Side-chain variants of an antibody Fv directed against bovine ABR

The starting design is an antibody Fv modelled in complex with active breakpoint cluster region-related protein (ABR) from Bos taurus. All structures and binding effects described here are computed predictions, and none is an experimental result.

Target sequence: VKISVVTKRERSKVPYIVRQCVEEVEKRGIEEVGIYRISGVATDIQALKAVFDANNKDILLMLSDMDINAIAGTLKLYFRELPEPLLTDRLYPAFMEGIALSDPAAKENCMMHLLRSLPDPNLITFLFLLEHLKRVAEKEPVNKMSLHNLATVFGPTLLRPSEVESKAHLTSAADIWSHDVMAQVQVLLYYLQHPPISF

Starting design: VH: EVQLVQSGGGLVKPGGSLRLSCAASGFTFSSYYMNWVRQAPGKGLEWVSYISYRGSYTLYADSVKGRFTISRDNAKNSLYLQMNSLRAEDTAVYYCARELTWSGHYEAFDIWGQGTMVTVSS VL: DIQMTQSPSSVSASIGDRVTITCRASQSILSYLNWYQQKPGKAPKLLIYAASSLQSGVPSRFSGSGSGTYFTLTISSLQAEDFAVYFCQQYYSIPYTFGGGTKVDIK

Computed backbone of the complex, before any changes:
């Protein structure tokens, strides 16, 4: 289900699953070595996802008892399974062109314009996640997660080509796929390093 | 200086209509969700409505749903509340408020307008 | 809707006193709670967001704590300008709801 549909249905601005997972990671995962990089137990992740999908009152109890890597994994799974990625597949070609610009001023103007082009629920959710990832990276001396590490985890998760574009890339050489993944990482890394001041 | 300047209040009979305005200055208006919050005389605060960055997404308290319409004009840095079918219980000071959702700051109201009195009575 | 219950409804205190105001939510709101100060005839002013984070420009004598269903606002040494009404507000779910307010008066 698209983020805009979820937030309308929930009467929320950022999906509850995103806010609750982030809060728990902030509470007890911020100093976890390899947070977001280390996989949680898959059955725990699926169980937590199912409780969120069912809007079960037991969610708070499950969160308090759940392994923090399973909670981080649930957040990653949520974004990966969206029918449209958080940064949208419609804007995917524009993000890929924007990050490839060589002139720094042109790149900044383009990359900020692309954020302004997102639907409002996508934008506010992305900014919420971006601030969280910055806070995780601030604790790198303890958790060993740099901005680049986090961009590697989340870049391809948040920015993906449409099914049509994916088929076109599948008929291409492996080098094109490697460039896309690297560029997806670079897009998120760009925003982590150059967070929007105002919008 | 960051500020929200309100206008448009007054006295109106039950069933009447009124439009409130809120003019923003000193910040990038289009980067913020905006809210209306009201306070009946001698009473607490009640959230009324919000509107998203571009105005595509709105929500209303159940007490005003179907009667009030929130809107914004980002080119004019202005927020509006159209109030129709007014009732005596809508009598309150109405505040516009900027919501701190930017950069991960939470859904707090950090800048408020000065308030506009709306009185609904015969 | 999430009900927010503040106590006490009013408190009389002297300059220099420590004042504690409580706010209870009808269900867990995690740390999704804000505090506001309102002086007579004025708009509310944000003091604390996210239960414990001090808003810029707010004196350090104000502090917030709590999570889940129970929250406190503490004024460590009351000053003349602190006589006002204080409101909590949850933002865990829409509609945003406020506590009924706590009036802090001169003893």

Binder residues carry the prefix H: for the heavy chain or L: for the light chain, and target residues have no prefix. Numbering runs sequentially along each chain shown and follows no antibody scheme.

The Fv sits across a surface of mixed charge. On the basic side, K13 is surrounded by H:Y33, H:Y50, H:E99 and L:Y96, while R11 meets H:L59, H:D62 and L:I94. R19 forms a salt bridge with H:E107 and hydrogen bonds with the backbone of CDR-L3. Among the acidic residues, D120 is held by CDR-H2 and E23 by CDR-L1. CDR-H3 lies over I124 and L127, with H:W102 reaching the target's C-terminal tail, P196 to F199.

(1) With H:Y33→G in CDR-H1, the variant is expected to be a much weaker binder than the starting design. The tyrosine rests against K13 and I124, whereas the glycine variant cannot be placed on the target with confidence. Removing the ring probably leaves a cavity over these residues and may also loosen the loop. The change is discarded.

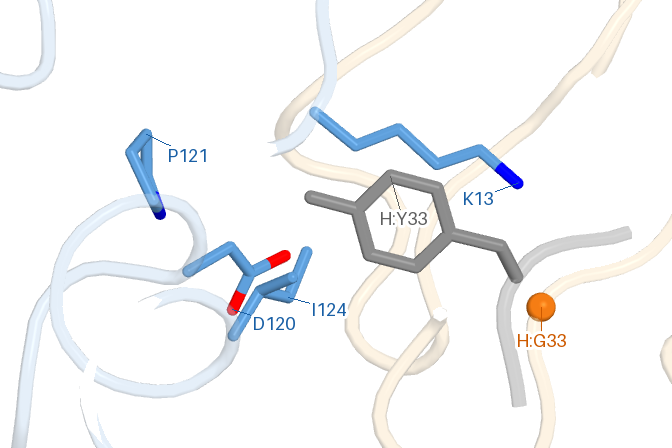
H:Y33→G beside K13, D120, P121 and I124, with the old side chain in gray, the new residue in orange and target residues in blue. Only one of the repeated predictions is pictured each time, with dashes for its possible hydrogen bonds; the text counts only contacts that most of the models share.

(2) H:Y57→L, in CDR-H2, is expected to give a weaker binder than the starting design. Tyrosine lies against both D120 and P121, but leucine reaches only the proline. The lost contact may explain the decline, as may a new approach of H:K65 to the like-charged R11. Hydrogen bonds do appear from H:S56 to D120 and from H:H105 to the I124 backbone, but the starting design remains the best so far.

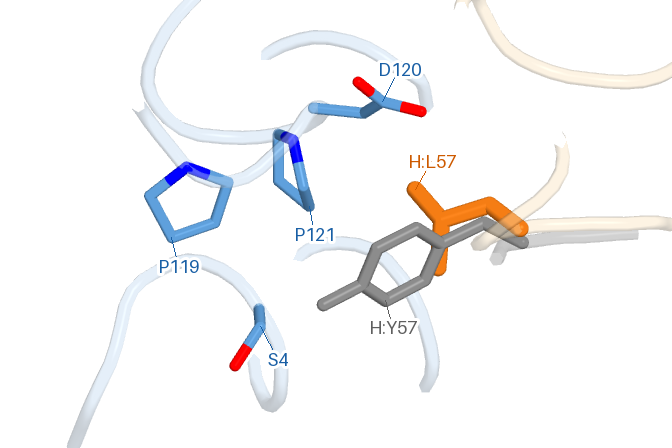
H:Y57→L with target residues S4, P119, D120 and P121.

(3) The CDR-L1 change L:L30→S yields what is expected to be a stronger binder. Leucine presses against Q20 and E23, while serine makes no persistent contact in this variant. A plausible reading is that these polar residues are better left open to water than covered by a hydrophobic group. Elsewhere, hydrogen bonds are exchanged: H:S56 gains one to D120 and H:H105 one to the F128 backbone, while those from H:W102 to I197 and from the L:S31 backbone to E23 disappear. H:Y57 also loses touch with D120. This variant becomes the best design so far.

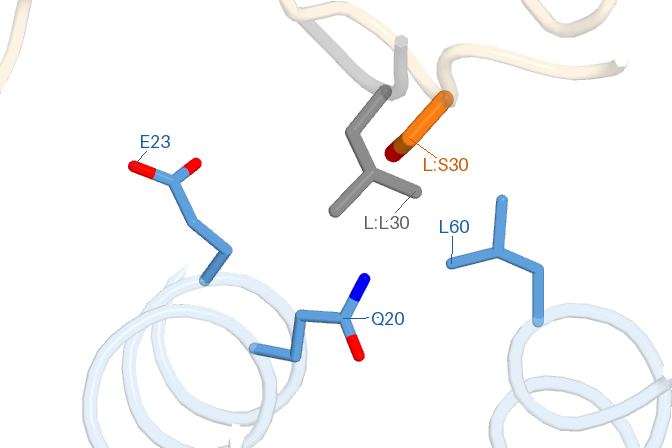
L:L30→S with target residues Q20, E23 and L60.

(4) After H:H105→W in CDR-H3, the Fv is expected to bind about as well as the best design so far. Histidine contacts F128 and E131 and forms hydrogen bonds with R135 and the F128 backbone. Tryptophan gives up those bonds but spreads farther, to V22, E26 and H132. The added surface seems to do no more than offset the lost polar contacts, and the change is not kept.

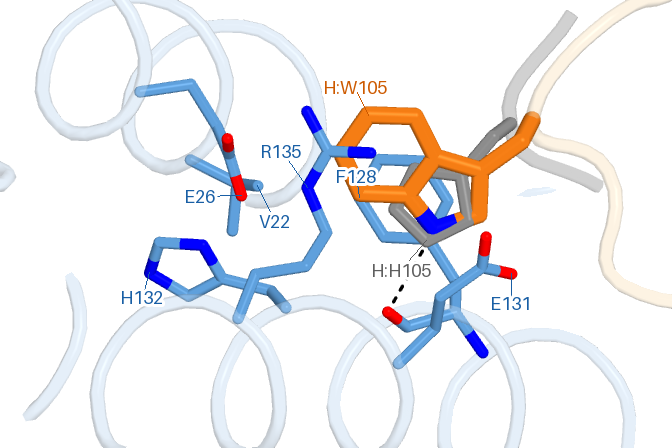
H:H105→W with target residues V22, E26, F128, E131, H132 and R135.

(5) H:Y57→L, now made in the presence of L:S30, leaves the expected binding essentially unchanged. Both side chains rest on P121, and in the light chain L:S30 gains a hydrogen bond to K27 as L:Y92 loses one to Q20. The tyrosine no longer touches D120 in this background, which may be why replacing it costs less than in variant 2. Tyrosine is retained.

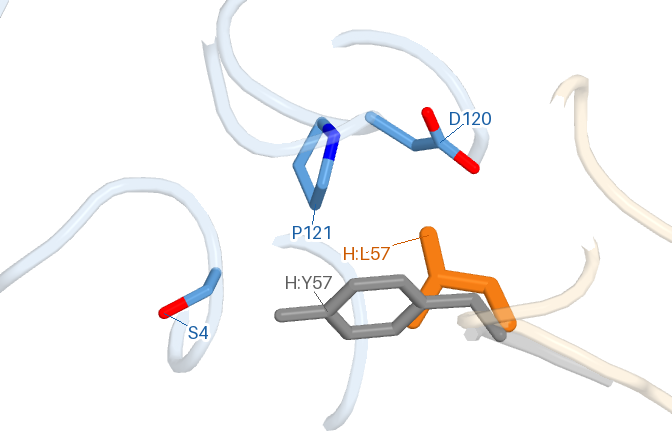
H:Y57→L with target residues S4, D120 and P121.

(6) A binder of similar strength is expected from H:Y50→Q in CDR-H2. The aromatic ring lies against K13, which glutamine only grazes. Meanwhile H:E107 gains a salt bridge to that lysine, and L:Y92 loses its hydrogen bond to Q20. The new charge pair may compensate for the reduced packing around K13. The best design so far stays as it is.

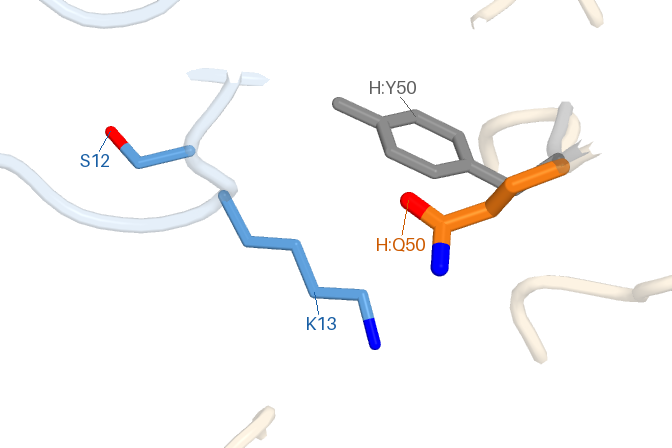
H:Y50→Q with target residues S12 and K13.

(7) The variant carrying H:H105→Y is expected to be a stronger binder. Tyrosine gives up the histidine's hydrogen bonds but settles against V22, F128, E131, H132 and R135 and forms a new hydrogen bond with E26. The neighbouring H:Y106 also gains one to R135. Tryptophan covers much the same helical surface without benefit, so the advantage probably comes from pairing a well-fitting ring with a hydroxyl that reaches the carboxylate. The change is carried forward with L:S30.

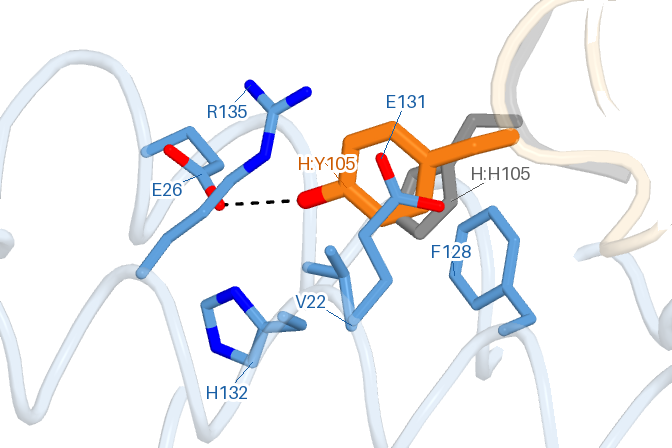
H:H105→Y with target residues V22, E26, F128, E131, H132 and R135.

(8) Together, the CDR-H1 changes H:T28→F and H:Y33→M are expected to make the Fv neither a stronger nor a weaker binder. Phenylalanine leans on S198, where threonine only brushes the tail, and methionine preserves the tyrosine's contacts with K13 and I124. Nearby contacts shift in both directions: H:S31 gains a hydrogen bond to the I197 backbone, for example, and H:S103 loses one to E131. A long nonpolar side chain may therefore suffice at H:33, although the two effects cannot be separated. Neither change is kept.

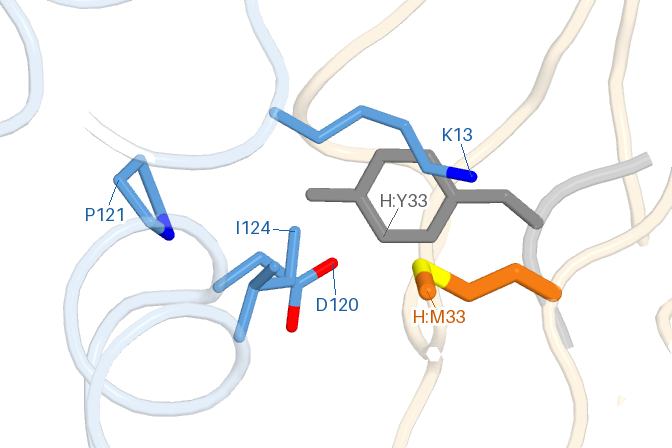
H:Y33→M with target residues K13, D120, P121 and I124.

(9) L:Y92→E, in CDR-L3, is expected to produce a far weaker binder. The tyrosine forms hydrogen bonds with R19 through its backbone and with Q20 through its side chain, and no reliable bound arrangement emerges for the glutamate variant. Variants 5 and 6 lose the Q20 bond at no evident cost, so that bond alone is an unlikely explanation. The ring may help position the loop, or a charge may be poorly tolerated here. The tyrosine stays.

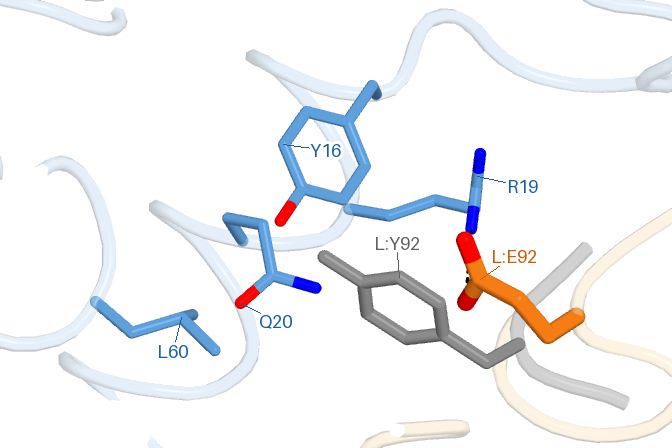
L:Y92→E with target residues Y16, R19, Q20 and L60.

(10) Combining H:L59→D in CDR-H2 with H:W102→P in CDR-H3 is expected to give a stronger binder. Aspartate turns a nonpolar contact with R11 into a salt bridge, and the adjacent H:Y60 backbone gains a hydrogen bond to the same arginine. Proline abandons the tryptophan's contacts with P196, I197 and S198 and only skims I124, L127 and F199. The tail instead forms hydrogen bonds with H:T28 and H:S30. The H:E107 salt bridge to R19 and a backbone bond from L:I94 to R11 are lost. Better charge pairing and a stiffer CDR-H3 are both plausible causes, but neither change is tested alone. Both enter the best design so far.

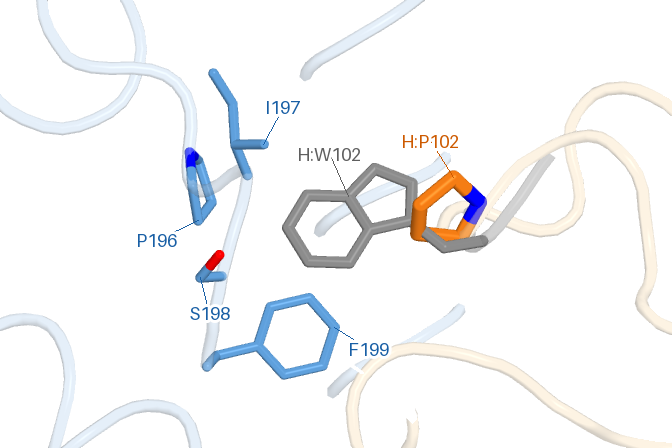
H:W102→P with target residues P196, I197, S198 and F199.

(11) With H:S103→I and H:Y105→T, both in CDR-H3, a much weaker binder is expected. Isoleucine trades the serine's hydrogen bond to E131 for wider nonpolar contact, spanning L123, I124, L127 and F199. Threonine touches F128 and bonds to E131, but lacks the tyrosine's reach to V22, E26, H132 and R135. CDR-H1 also loses contacts with the tail. Losing the ring probably matters, given variant 7, though the isoleucine may contribute by crowding the tail. The pair is discarded.

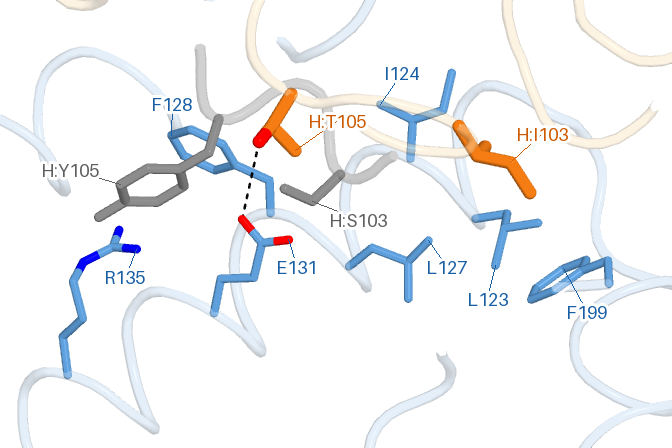
H:S103→I and H:Y105→T with target residues L123, I124, L127, F128, E131, R135 and F199.

(12) H:T28→Y makes no appreciable difference to the expected binding. In the best design so far, threonine both touches S198 and forms a hydrogen bond with it, while tyrosine lies along I197 and S198 without that bond. This looks like an even exchange of polar for packing contact, and threonine is retained.

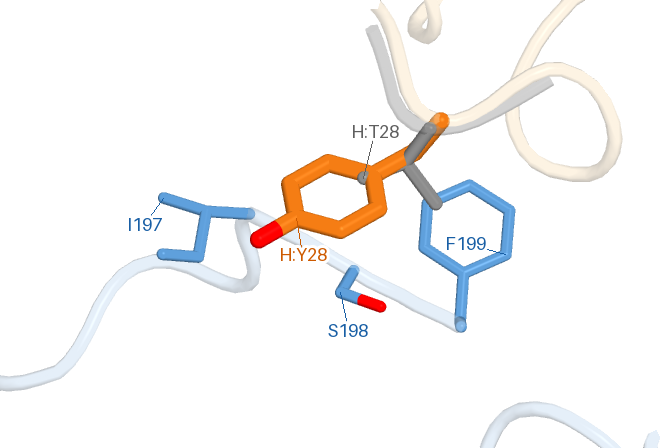
H:T28→Y with target residues I197, S198 and F199.

(13) The H:Y33→E variant is expected to be a far weaker binder. The tyrosine covers K13 and I124, and with glutamate the position of the Fv becomes uncertain. Although a carboxylate might seem a suitable partner for K13, that lysine already pairs with H:E99. Glutamate would also cover I124 poorly and bring negative charge near D120. Read alongside the glycine and methionine variants, this suggests a need for nonpolar bulk. The change is not kept.

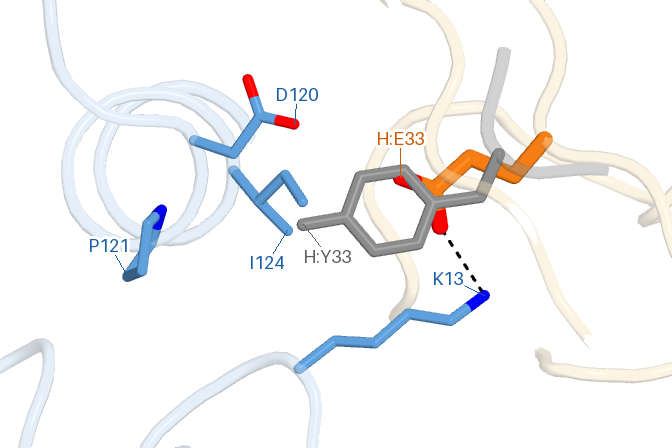
H:Y33→E with target residues K13, D120, P121 and I124.

(14) H:E107→K, in CDR-H3, is expected to make the Fv a much weaker binder. The glutamate has only marginal contact with K13 in the best design so far, and the lysine variant has no dependable placement, so direct contacts do not explain the size of the loss. Electrostatics may, since this glutamate pairs with R19 or K13 in earlier models and a lysine could repel both. The glutamate stays.

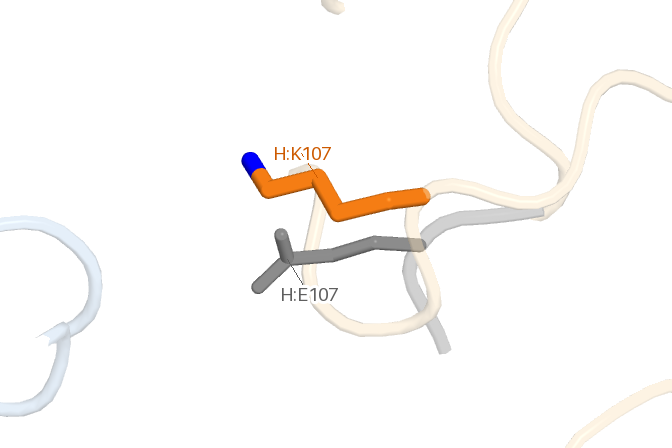
H:E107→K, with the previous binder superimposed on the new pose.

The best design overall is variant 10, which carries L:L30→S, H:H105→Y, H:L59→D and H:W102→P. It is expected to be a much stronger binder than the starting design, and its interface is predicted with confidence.

Final design: VH: EVQLVQSGGGLVKPGGSLRLSCAASGFTFSSYYMNWVRQAPGKGLEWVSYISYRGSYTDYADSVKGRFTISRDNAKNSLYLQMNSLRAEDTAVYYCARELTPSGYYEAFDIWGQGTMVTVSS VL: DIQMTQSPSSVSASIGDRVTITCRASQSISSYLNWYQQKPGKAPKLLIYAASSLQSGVPSRFSGSGSGTYFTLTISSLQAEDFAVYFCQQYYSIPYTFGGGTKVDIK

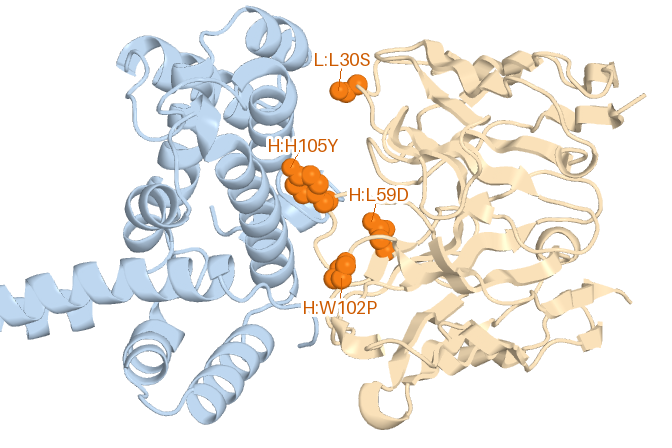
The final complex, with the target in pale blue, the binder in pale orange and side chains that differ from the start as orange spheres.

The predictions favor a binder that meets this target's basic residues with acidic ones: H:D59 at R11, H:E99 at K13 and H:E107 nearby. They also favor a large, mainly nonpolar side chain at H:33, over K13 and I124, and a tyrosine at H:105 that lies against F128 and H132 while bonding to E26. In the final model, H:S52, H:R54 and H:S56 hold D120, and the backbone of L:Y91 and L:Y92 holds R19. A small polar residue suits L:30, where serine ultimately bonds to E23, and proline is accommodated at H:102, at least alongside H:D59. H:28 and H:50 appear more permissive, as does H:57 in some backgrounds. The predictions argue against glycine or glutamate at H:33, glutamate at L:92, lysine at H:107, and the combination of isoleucine at H:103 with threonine at H:105.